Target: Ppx/GppA phosphatase C-terminal domain-containing protein from Actinomycetota.

Target sequence: MSPPSPHHRHSYYVIRNSDLLSGFTDREIELIALIARYHRKGLPRATHPEFAALPKADQRLVRACAGLLRICIGLDRTHDARVAAIEVQADDGLLTVTAVPRDGVDIGLELFSAAERTDLLTEALDLTVQVAGAT

Starting minibinder sequence: MQELLEYLLKFAERRFERSDDFSEEELEELVALEVVAELIPQRREYSGYDTDEELQELFFELFKEAHRMYSRYTREASEALRLLRERRRR

Predicted starting complex, target first:
């Protein structure tokens, strides 16, 4: 087994140095780069210097945006756009993401995959996050 | 669709200049970058606190928009990559 790849950090540095983002402020570029870093795999940690250096409001923004993207990845797990839309509701500490399938399309895999990816958003919002199919 | 293909090819040239393909992980990363880049300016002042109903509704709309963009861009990027692979096999 090779050591953890620097690939995740590589994307961060590519984004930080990309002229594709020339219309954004330095703060916006940093936020975009960190959200891209955390939308997969490792969660943001106080030991990560770039994350720890952010103001607390920006830390929460990074967690929330990366958290919702993790769920979006799961809802499109097959890359086939089987989930036509989502609805989002919060009630009494529970945030429910309801996935609406295209007519006649099974989304069981998408629901399962998205449900495995709720921990970061739960942390960011201090809400229990669940994913359900529309009936 | 042709605009997304051209964008992805230019981005790939800069990041993977000597590489001819994307892994599924790399595709998802590029799509996520595009989604975040379009959304962050809309949320410059988001505090993340959820007791304000108006801010909560804005976050929910952001979530729905992110899903629509991610799903659309992933489908378009996958098709673009398929076409690129077909050209390189010729």
């Amino acid at each position: 087994m090779s050591p953890p790849s620097p690939h995740h950090r590589h994307s961060y540095y590519v984004i930080r140095n990309s002229d594709l983002l020339s219309g954004f402020t330095d703060r916006e570029i940093e936020l975009i780069a960190l959200i891209a870093r955390y939308h997969r795999k490792g969660l943001p940690r106080a030991t990560h210097p770039e994350f720890a250096a952010l103001p607390k409001a920006d830390q929460r923004l990074v967690r929330a945006c990366a958290g919702l993207l993790r769920i979006c990845i799961g809802l499109d797990r097959t890359h086939d756009a089987r989930v036509a839309a989502i609805e989002v509701q919060a009630d009494d500490g529970l945030l429910t993401v309801t996935a609406v399938p295209r007519d006649g399309v099974d989304i069981g895999l998408e629901l399962f995959s998205a449900a495995e990816r709720t921990d970061l958003l739960t942390e960011a919002l201090d809400l229990t996050v669940q994913v359900a199919g529309a009936t | 669709m042709q605009e997304l293909l051209e964008y992805l090819l230019k981005f790939a040239e800069r990041r993977f200049e000597r590489s001819d393909d994307f892994s599924e992980e790399e595709l998802e990363e590029l799509v996520a970058l595009e989604v975040v880049a379009e959304l962050i300016p809309q949320r410059r002042e988001y505090s993340g606190y959820d007791t304000d109903e108006e801010l909560q509704e804005l976050f929910f709309e952001l979530f729905k928009e992110a899903h629509r963009m991610y799903s659309r861009y992933t489908r378009e990027a996958s098709e673009a990559l398929r076409l690129l692979r077909e050209r390189r096999r010729r």

All structures and outcomes here are computed predictions, and no binding was measured.

## Trial 1: Positions 46, 63 and 75

The binder variant with tyrosine 46 to phenylalanine, phenylalanine 63 to histidine and arginine 75 to glutamate has far lower predicted affinity than the starting design, which is retained. No reliable bound structure emerges. Originally, binder Phe63 fills a hydrophobic target pocket including Leu68, Ile71 and Val97, which probably suits polar histidine poorly. Reversing the charge of binder Arg75, paired with target Asp80, may also contribute.

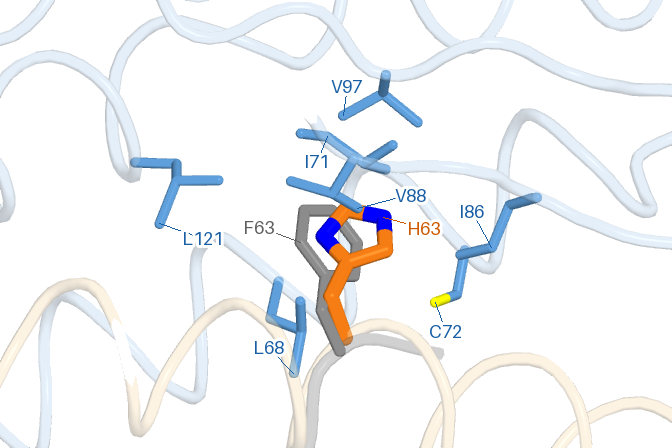
Phenylalanine 63 (gray) to histidine (orange), among target residues (blue) including Leu68, Ile71 and Val97. These views use one predicted model apiece and draw its polar contacts as dashes; the description keeps to bonds found in a majority of the models.

## Trial 2: Positions 39 and 60

Leucine 39 to methionine with phenylalanine 60 to alanine is predicted to favor complex formation. Unlike leucine, the flexible methionine just reaches target Cys65, Leu68 and Leu69. Alanine keeps target Val88 but gives up Gln89, Ala90 and Leu95, suggesting that the ring is dispensable. Binder Asp52 also gains a salt bridge to target Arg60. Both mutations are carried forward.

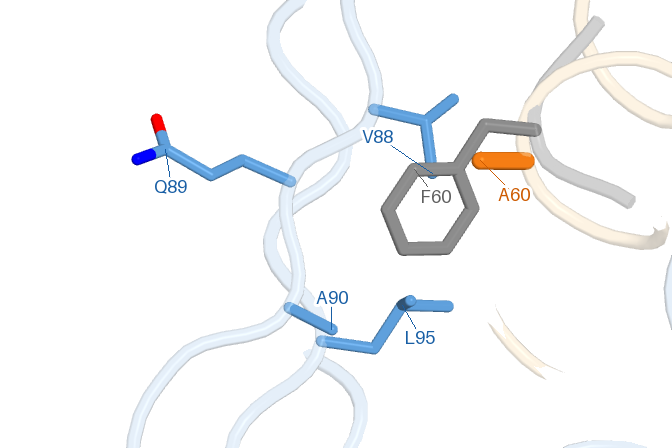
Phenylalanine 60 to alanine, beside target Val88, Gln89, Ala90 and Leu95.

## Trial 3: Positions 62 and 66

We can call leucine 62 to alanine with alanine 66 to leucine a large loss for predicted binding, and both are discarded. The complex becomes uncertain. Both binder positions previously met target Leu68, so shrinking the first may leave a gap while enlarging the second may cause crowding.

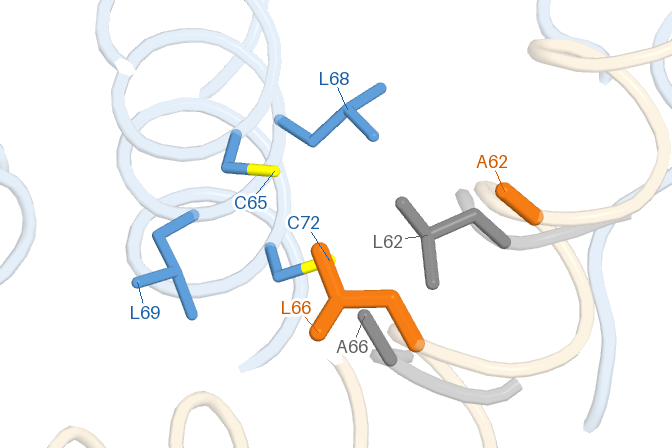
Leucine 62 to alanine and alanine 66 to leucine, near target Leu68 and Cys72.

## Trial 4: Positions 17, 37 and 75

When you put glutamate 17 to lysine, alanine 37 to glycine and arginine 75 to glutamine into the binder, predicted affinity falls, so none is kept. Glutamine only grazes target Ala81, where arginine rested. Glycine loses a faint contact with target Leu21 and may loosen the binder's second helix. Position 17 makes no lasting contact either way.

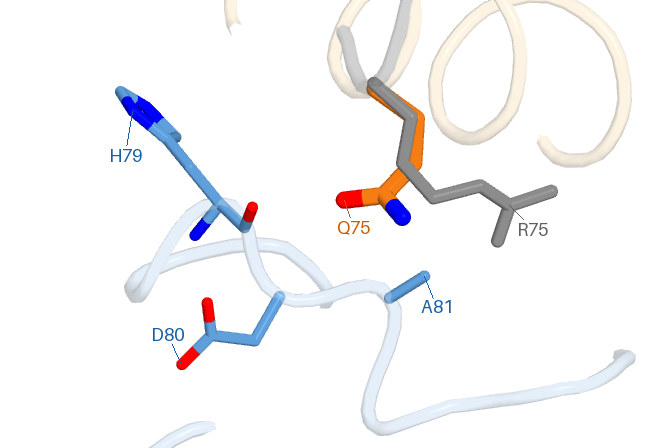
Arginine 75 to glutamine, beside target His79, Asp80 and Ala81.

## Trial 5: Positions 28, 35 and 44

The variant with glutamate 28 to tyrosine, valine 35 to isoleucine and arginine 44 to lysine has much lower computed affinity than the best design so far and is dropped. Its placement is unreliable. Binder Glu28 had paired with target Arg77 and hydrogen-bonded to His79, so removing its charge is one plausible cause.

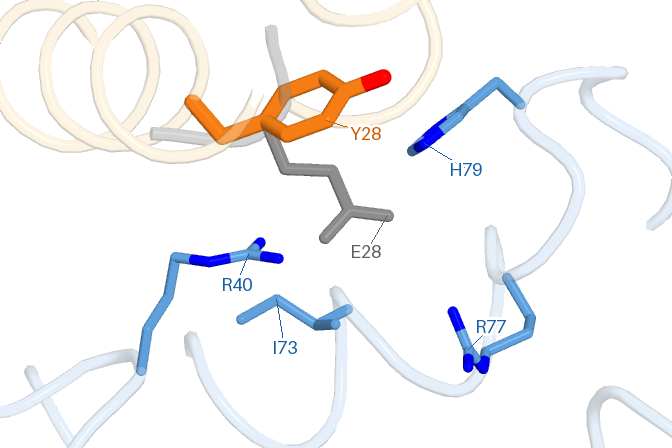
Glutamate 28 to tyrosine, near target Arg40, Arg77 and His79.

## Trial 6: Positions 10, 11 and 71

Lysine 10 to glutamate, phenylalanine 11 to tyrosine and serine 71 to alanine are expected to leave complex formation about the same. Tyrosine preserves the ring's contacts with target Val14, Ile15 and Leu20 and adds Ser11. The other two positions keep their partners. With no clear gain, the mutations are not adopted.

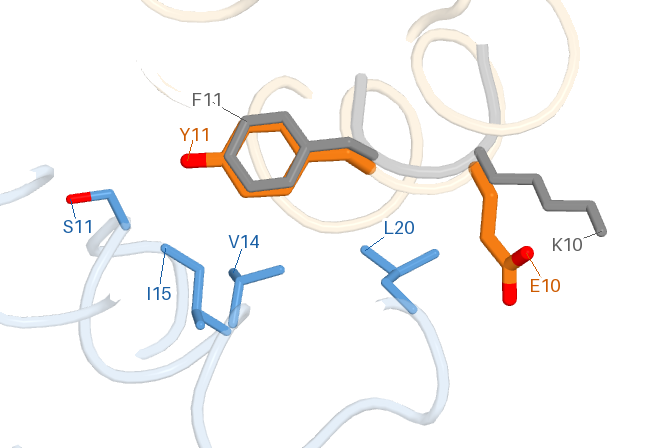
Phenylalanine 11 to tyrosine and lysine 10 to glutamate, by target Val14, Ile15 and Leu20.

## Trial 7: Positions 11, 60 and 64

Phenylalanine 11 to leucine, alanine 60 to asparagine and lysine 64 to tyrosine count as a heavy loss for modelled binding and are rejected. Without a dependable complex, the cause is unclear. Leucine may cover target Val14, Ile15 and Leu20 less well, while asparagine brings a polar group toward target Val88.

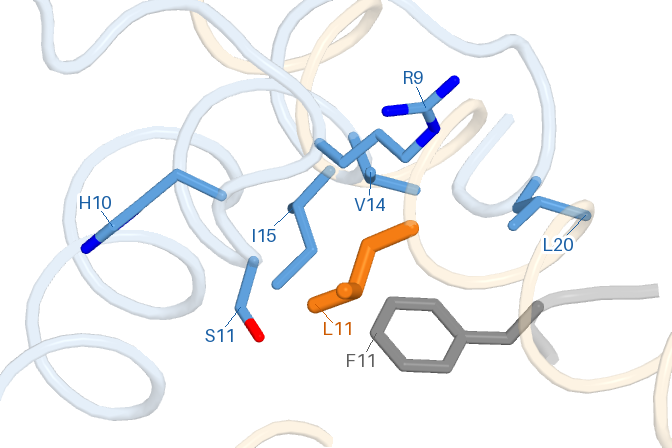
Phenylalanine 11 to leucine, overlaid on the earlier pose, with target Val14, Ile15 and Leu20.

## Trial 8: Positions 28, 35, 63 and 71

When the binder receives glutamate 28 to leucine, valine 35 to threonine, phenylalanine 63 to aspartate and serine 71 to aspartate, predicted affinity falls sharply. No convincing complex forms, and the set is discarded. Burying aspartate in the pocket held by binder Phe63 is probably costly, and leucine cannot form the salt bridge to target Arg77.

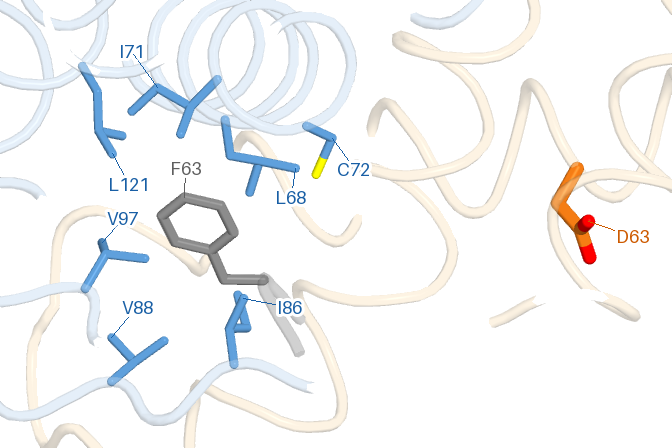
Phenylalanine 63 to aspartate, overlaid on the earlier pose, among target Leu68, Ile86 and Leu121.

## Trial 9: Positions 39 and 59

The variant with methionine 39 to lysine and phenylalanine 59 to leucine has far lower predicted affinity and is dropped. Lysine loses the light contacts with target Cys65, Leu68 and Leu69, a nonpolar patch that presumably disfavors charge. The smaller leucine retains target Ala64 and Leu125 but loses Leu61.

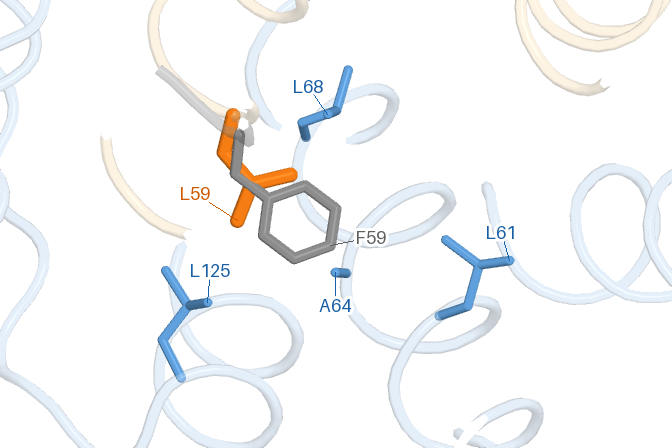
Phenylalanine 59 to leucine, near target Leu61, Ala64 and Leu125.

## Trial 10: Positions 55 and 66

Leucine 55 to aspartate with alanine 66 to arginine is predicted to strongly disfavor complex formation, and neither is kept. The binder has no trustworthy placement. Aspartate may forfeit leucine's packing against target Arg60, and arginine may be too bulky beside target Leu68 and Cys72, like leucine in trial 3.

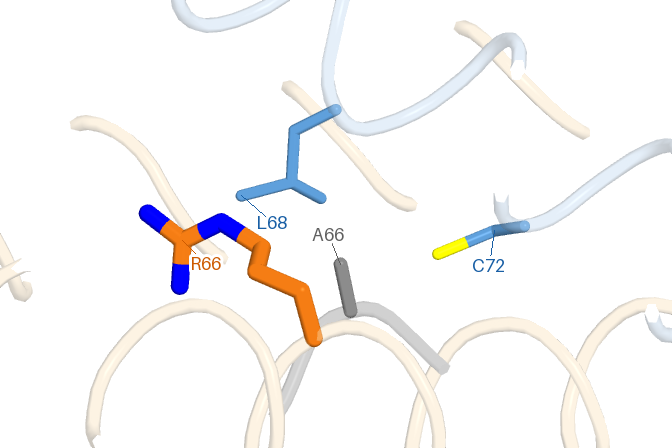
Alanine 66 to arginine, beside target Leu68 and Cys72.

## Trial 11: Positions 24, 33, 34 and 36

We can call glutamate 24 to aspartate, leucine 33 to valine, glutamate 34 to tyrosine and valine 36 to alanine a win for predicted binding, and all are carried forward. The shortened side chains still meet target His79, Ile15 and Ile35, respectively, but lose a hydrogen bond to His79 and contact with Ile32. Binder Tyr34 has no stable partner. These contacts do not explain the gain.

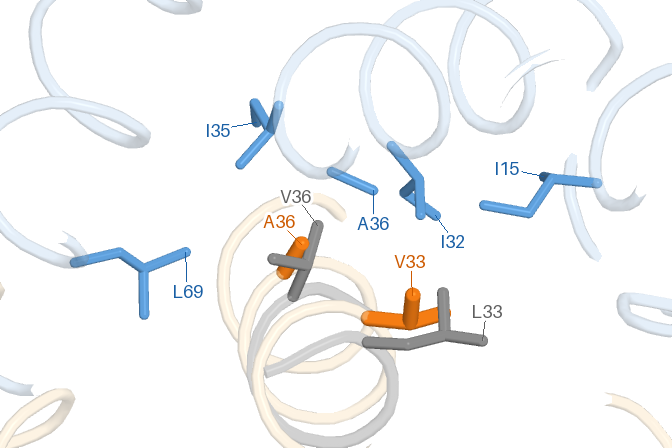
Valine 36 to alanine and leucine 33 to valine, near target Ile15, Ile32 and Ile35.

## Trial 12: Positions 28, 29 and 70

When you introduce glutamate 28 to threonine, glutamate 29 to leucine and tyrosine 70 to histidine, computed affinity drops steeply, so the set is rejected. Threonine keeps target Ile73, but leucine loses the hydrogen bond to target Ser11 and contact with His39. Histidine, shorter than tyrosine, no longer reaches target Asp76.

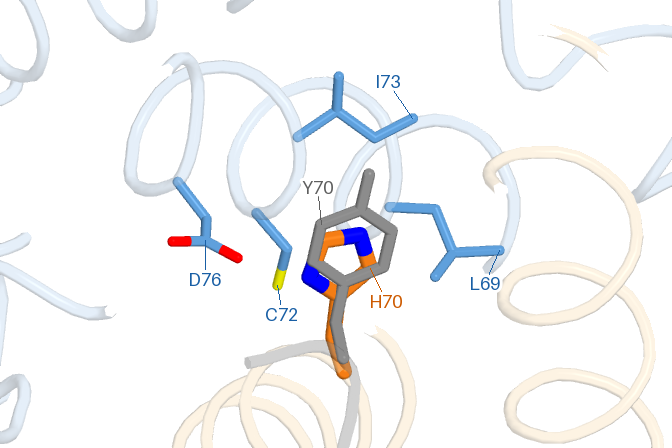
Tyrosine 70 to histidine, near target Cys72, Ile73 and Asp76.

## Trial 13: Positions 1, 24 and 29

The variant with methionine 1 to tryptophan, aspartate 24 to tyrosine and glutamate 29 to histidine has lower predicted affinity than the best design so far, which stands. Tryptophan finds no steady partner. Tyrosine gains a hydrogen bond to target Asp76, but histidine loses the one to target Ser11, and binder Phe11 loses much of its packing. These losses may outweigh the gain.

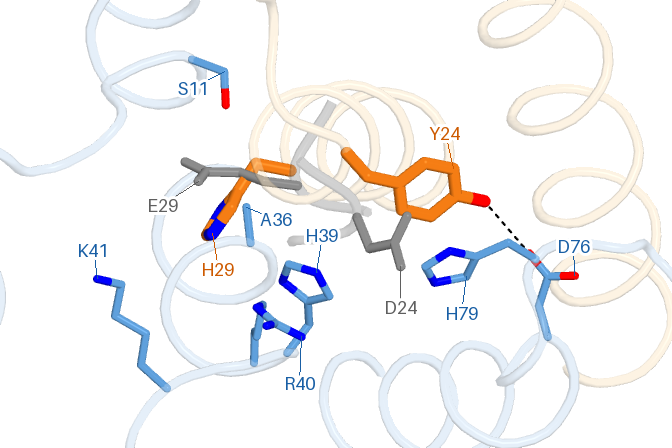
Glutamate 29 to histidine and aspartate 24 to tyrosine, with target Ser11, His39, Asp76 and His79.

## Trial 14: Positions 39, 56, 59 and 74

Methionine 39 to leucine, glutamine 56 to lysine, phenylalanine 59 to serine and threonine 74 to serine are expected to disfavor complex formation and are dropped. Leucine loses target Cys65, Leu68 and Leu69, lysine loses target Ala90, and binder Ser59 loses target Ala64. New hydrogen bonds from binder Ser74 to target Asp76 and His79 apparently cannot replace this nonpolar packing.

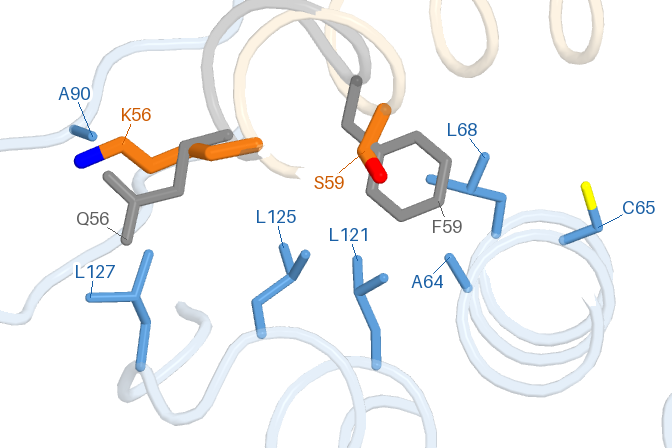
Phenylalanine 59 to serine and glutamine 56 to lysine, near target Ala64, Ala90, Leu125 and Leu127.

## Trial 15: Positions 15 and 18

Arginine 15 to tyrosine with arginine 18 to glutamate counts as a loss for modelled binding and is not kept. Binder Arg15 lay along target Arg9, His10, Ser11 and Val14. Tyrosine meets His7 and His10 instead, perhaps because a rigid ring follows this surface less well. Position 18 forms no persistent contact.

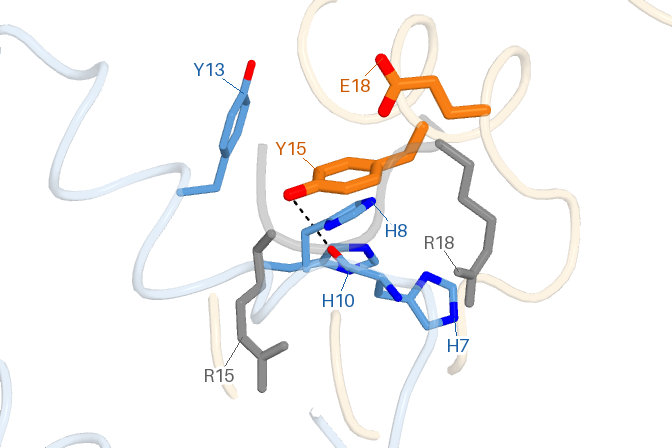
Arginine 15 to tyrosine and arginine 18 to glutamate, near target His7 and His10, with the old binder overlaid on the new pose.

## Trial 16: Positions 11, 29 and 56

When the binder takes phenylalanine 11 to alanine, glutamate 29 to isoleucine and glutamine 56 to arginine, predicted affinity falls greatly, and all are discarded. Alanine merely brushes target Leu20, abandoning the rest of the patch the ring covered. Isoleucine's side chain cannot hydrogen-bond to target Ser11, and arginine keeps target Leu127 but loses Ala90.

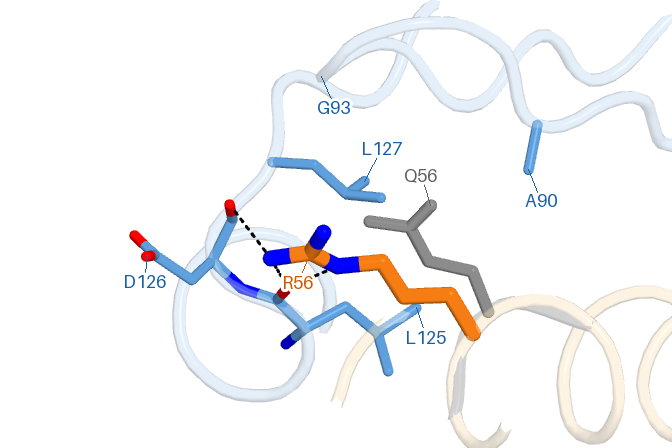
Glutamine 56 to arginine, near target Ala90 and Leu127.

## Trial 17: Positions 52, 64 and 67

The variant with aspartate 52 to glutamate, lysine 64 to glutamate and histidine 67 to phenylalanine has higher predicted affinity and is adopted. The longer binder Glu52 restores the salt bridge to target Arg60, which had lapsed. Binder Glu64 extends from target Ile86 to Glu87 and Val88, hydrogen-bonding to the Val88 backbone. Phenylalanine adds target Cys72 to histidine's largely nonpolar neighbors, which probably suit it better. No mutation can be credited alone.

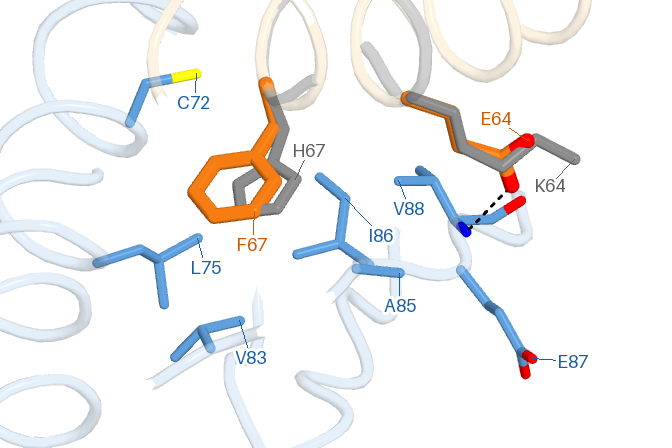
Histidine 67 to phenylalanine and lysine 64 to glutamate, with target Cys72, Leu75, Ile86 and Val88.

## The resulting design

The best design overall combines trials 2, 11 and 17 and is predicted to bind far better than the start.

Final sequence: MQELLEYLLKFAERRFERSDDFSDEELEELVAVYVAAEMIPQRREYSGYDTEEELQELFAELFEEAFRMYSRYTREASEALRLLRERRRR

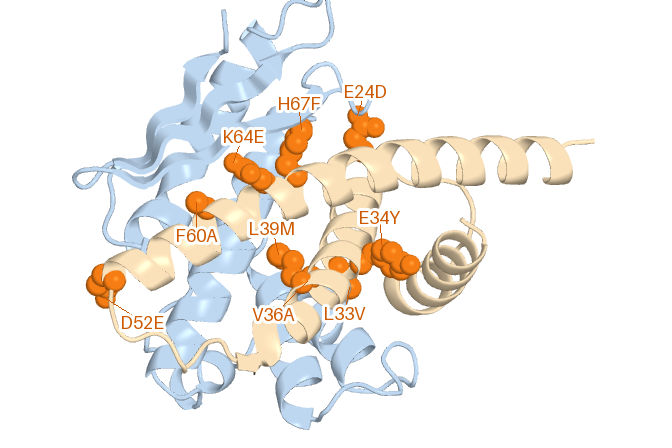
The final complex, with the target pale blue, the binder pale orange and mutated side chains as orange spheres.

Because mutations came in groups, individual preferences are inferences. The predictions favor a hydrophobic center on the binder: Phe63 in the pocket around target Ile71 and Val97, Phe59 against target Ala64 and Leu125, Phe67 against target Leu75, and Met39 reaching target Cys65 and Leu69. They also favor an aromatic ring at binder position 11 and tyrosine at 70, and they accept smaller side chains at 33, 36 and 60.

Around this center, they favor binder Arg15 and Glu29 hydrogen-bonding to target Ser11, and glutamates at binder positions 28, 52 and 64 meeting target Arg77, Arg60 and the Val88 backbone, respectively. On the binder, they disfavor polar or charged residues at 39 and 63, loss of the rings at 11 and 59, and bulk at 66.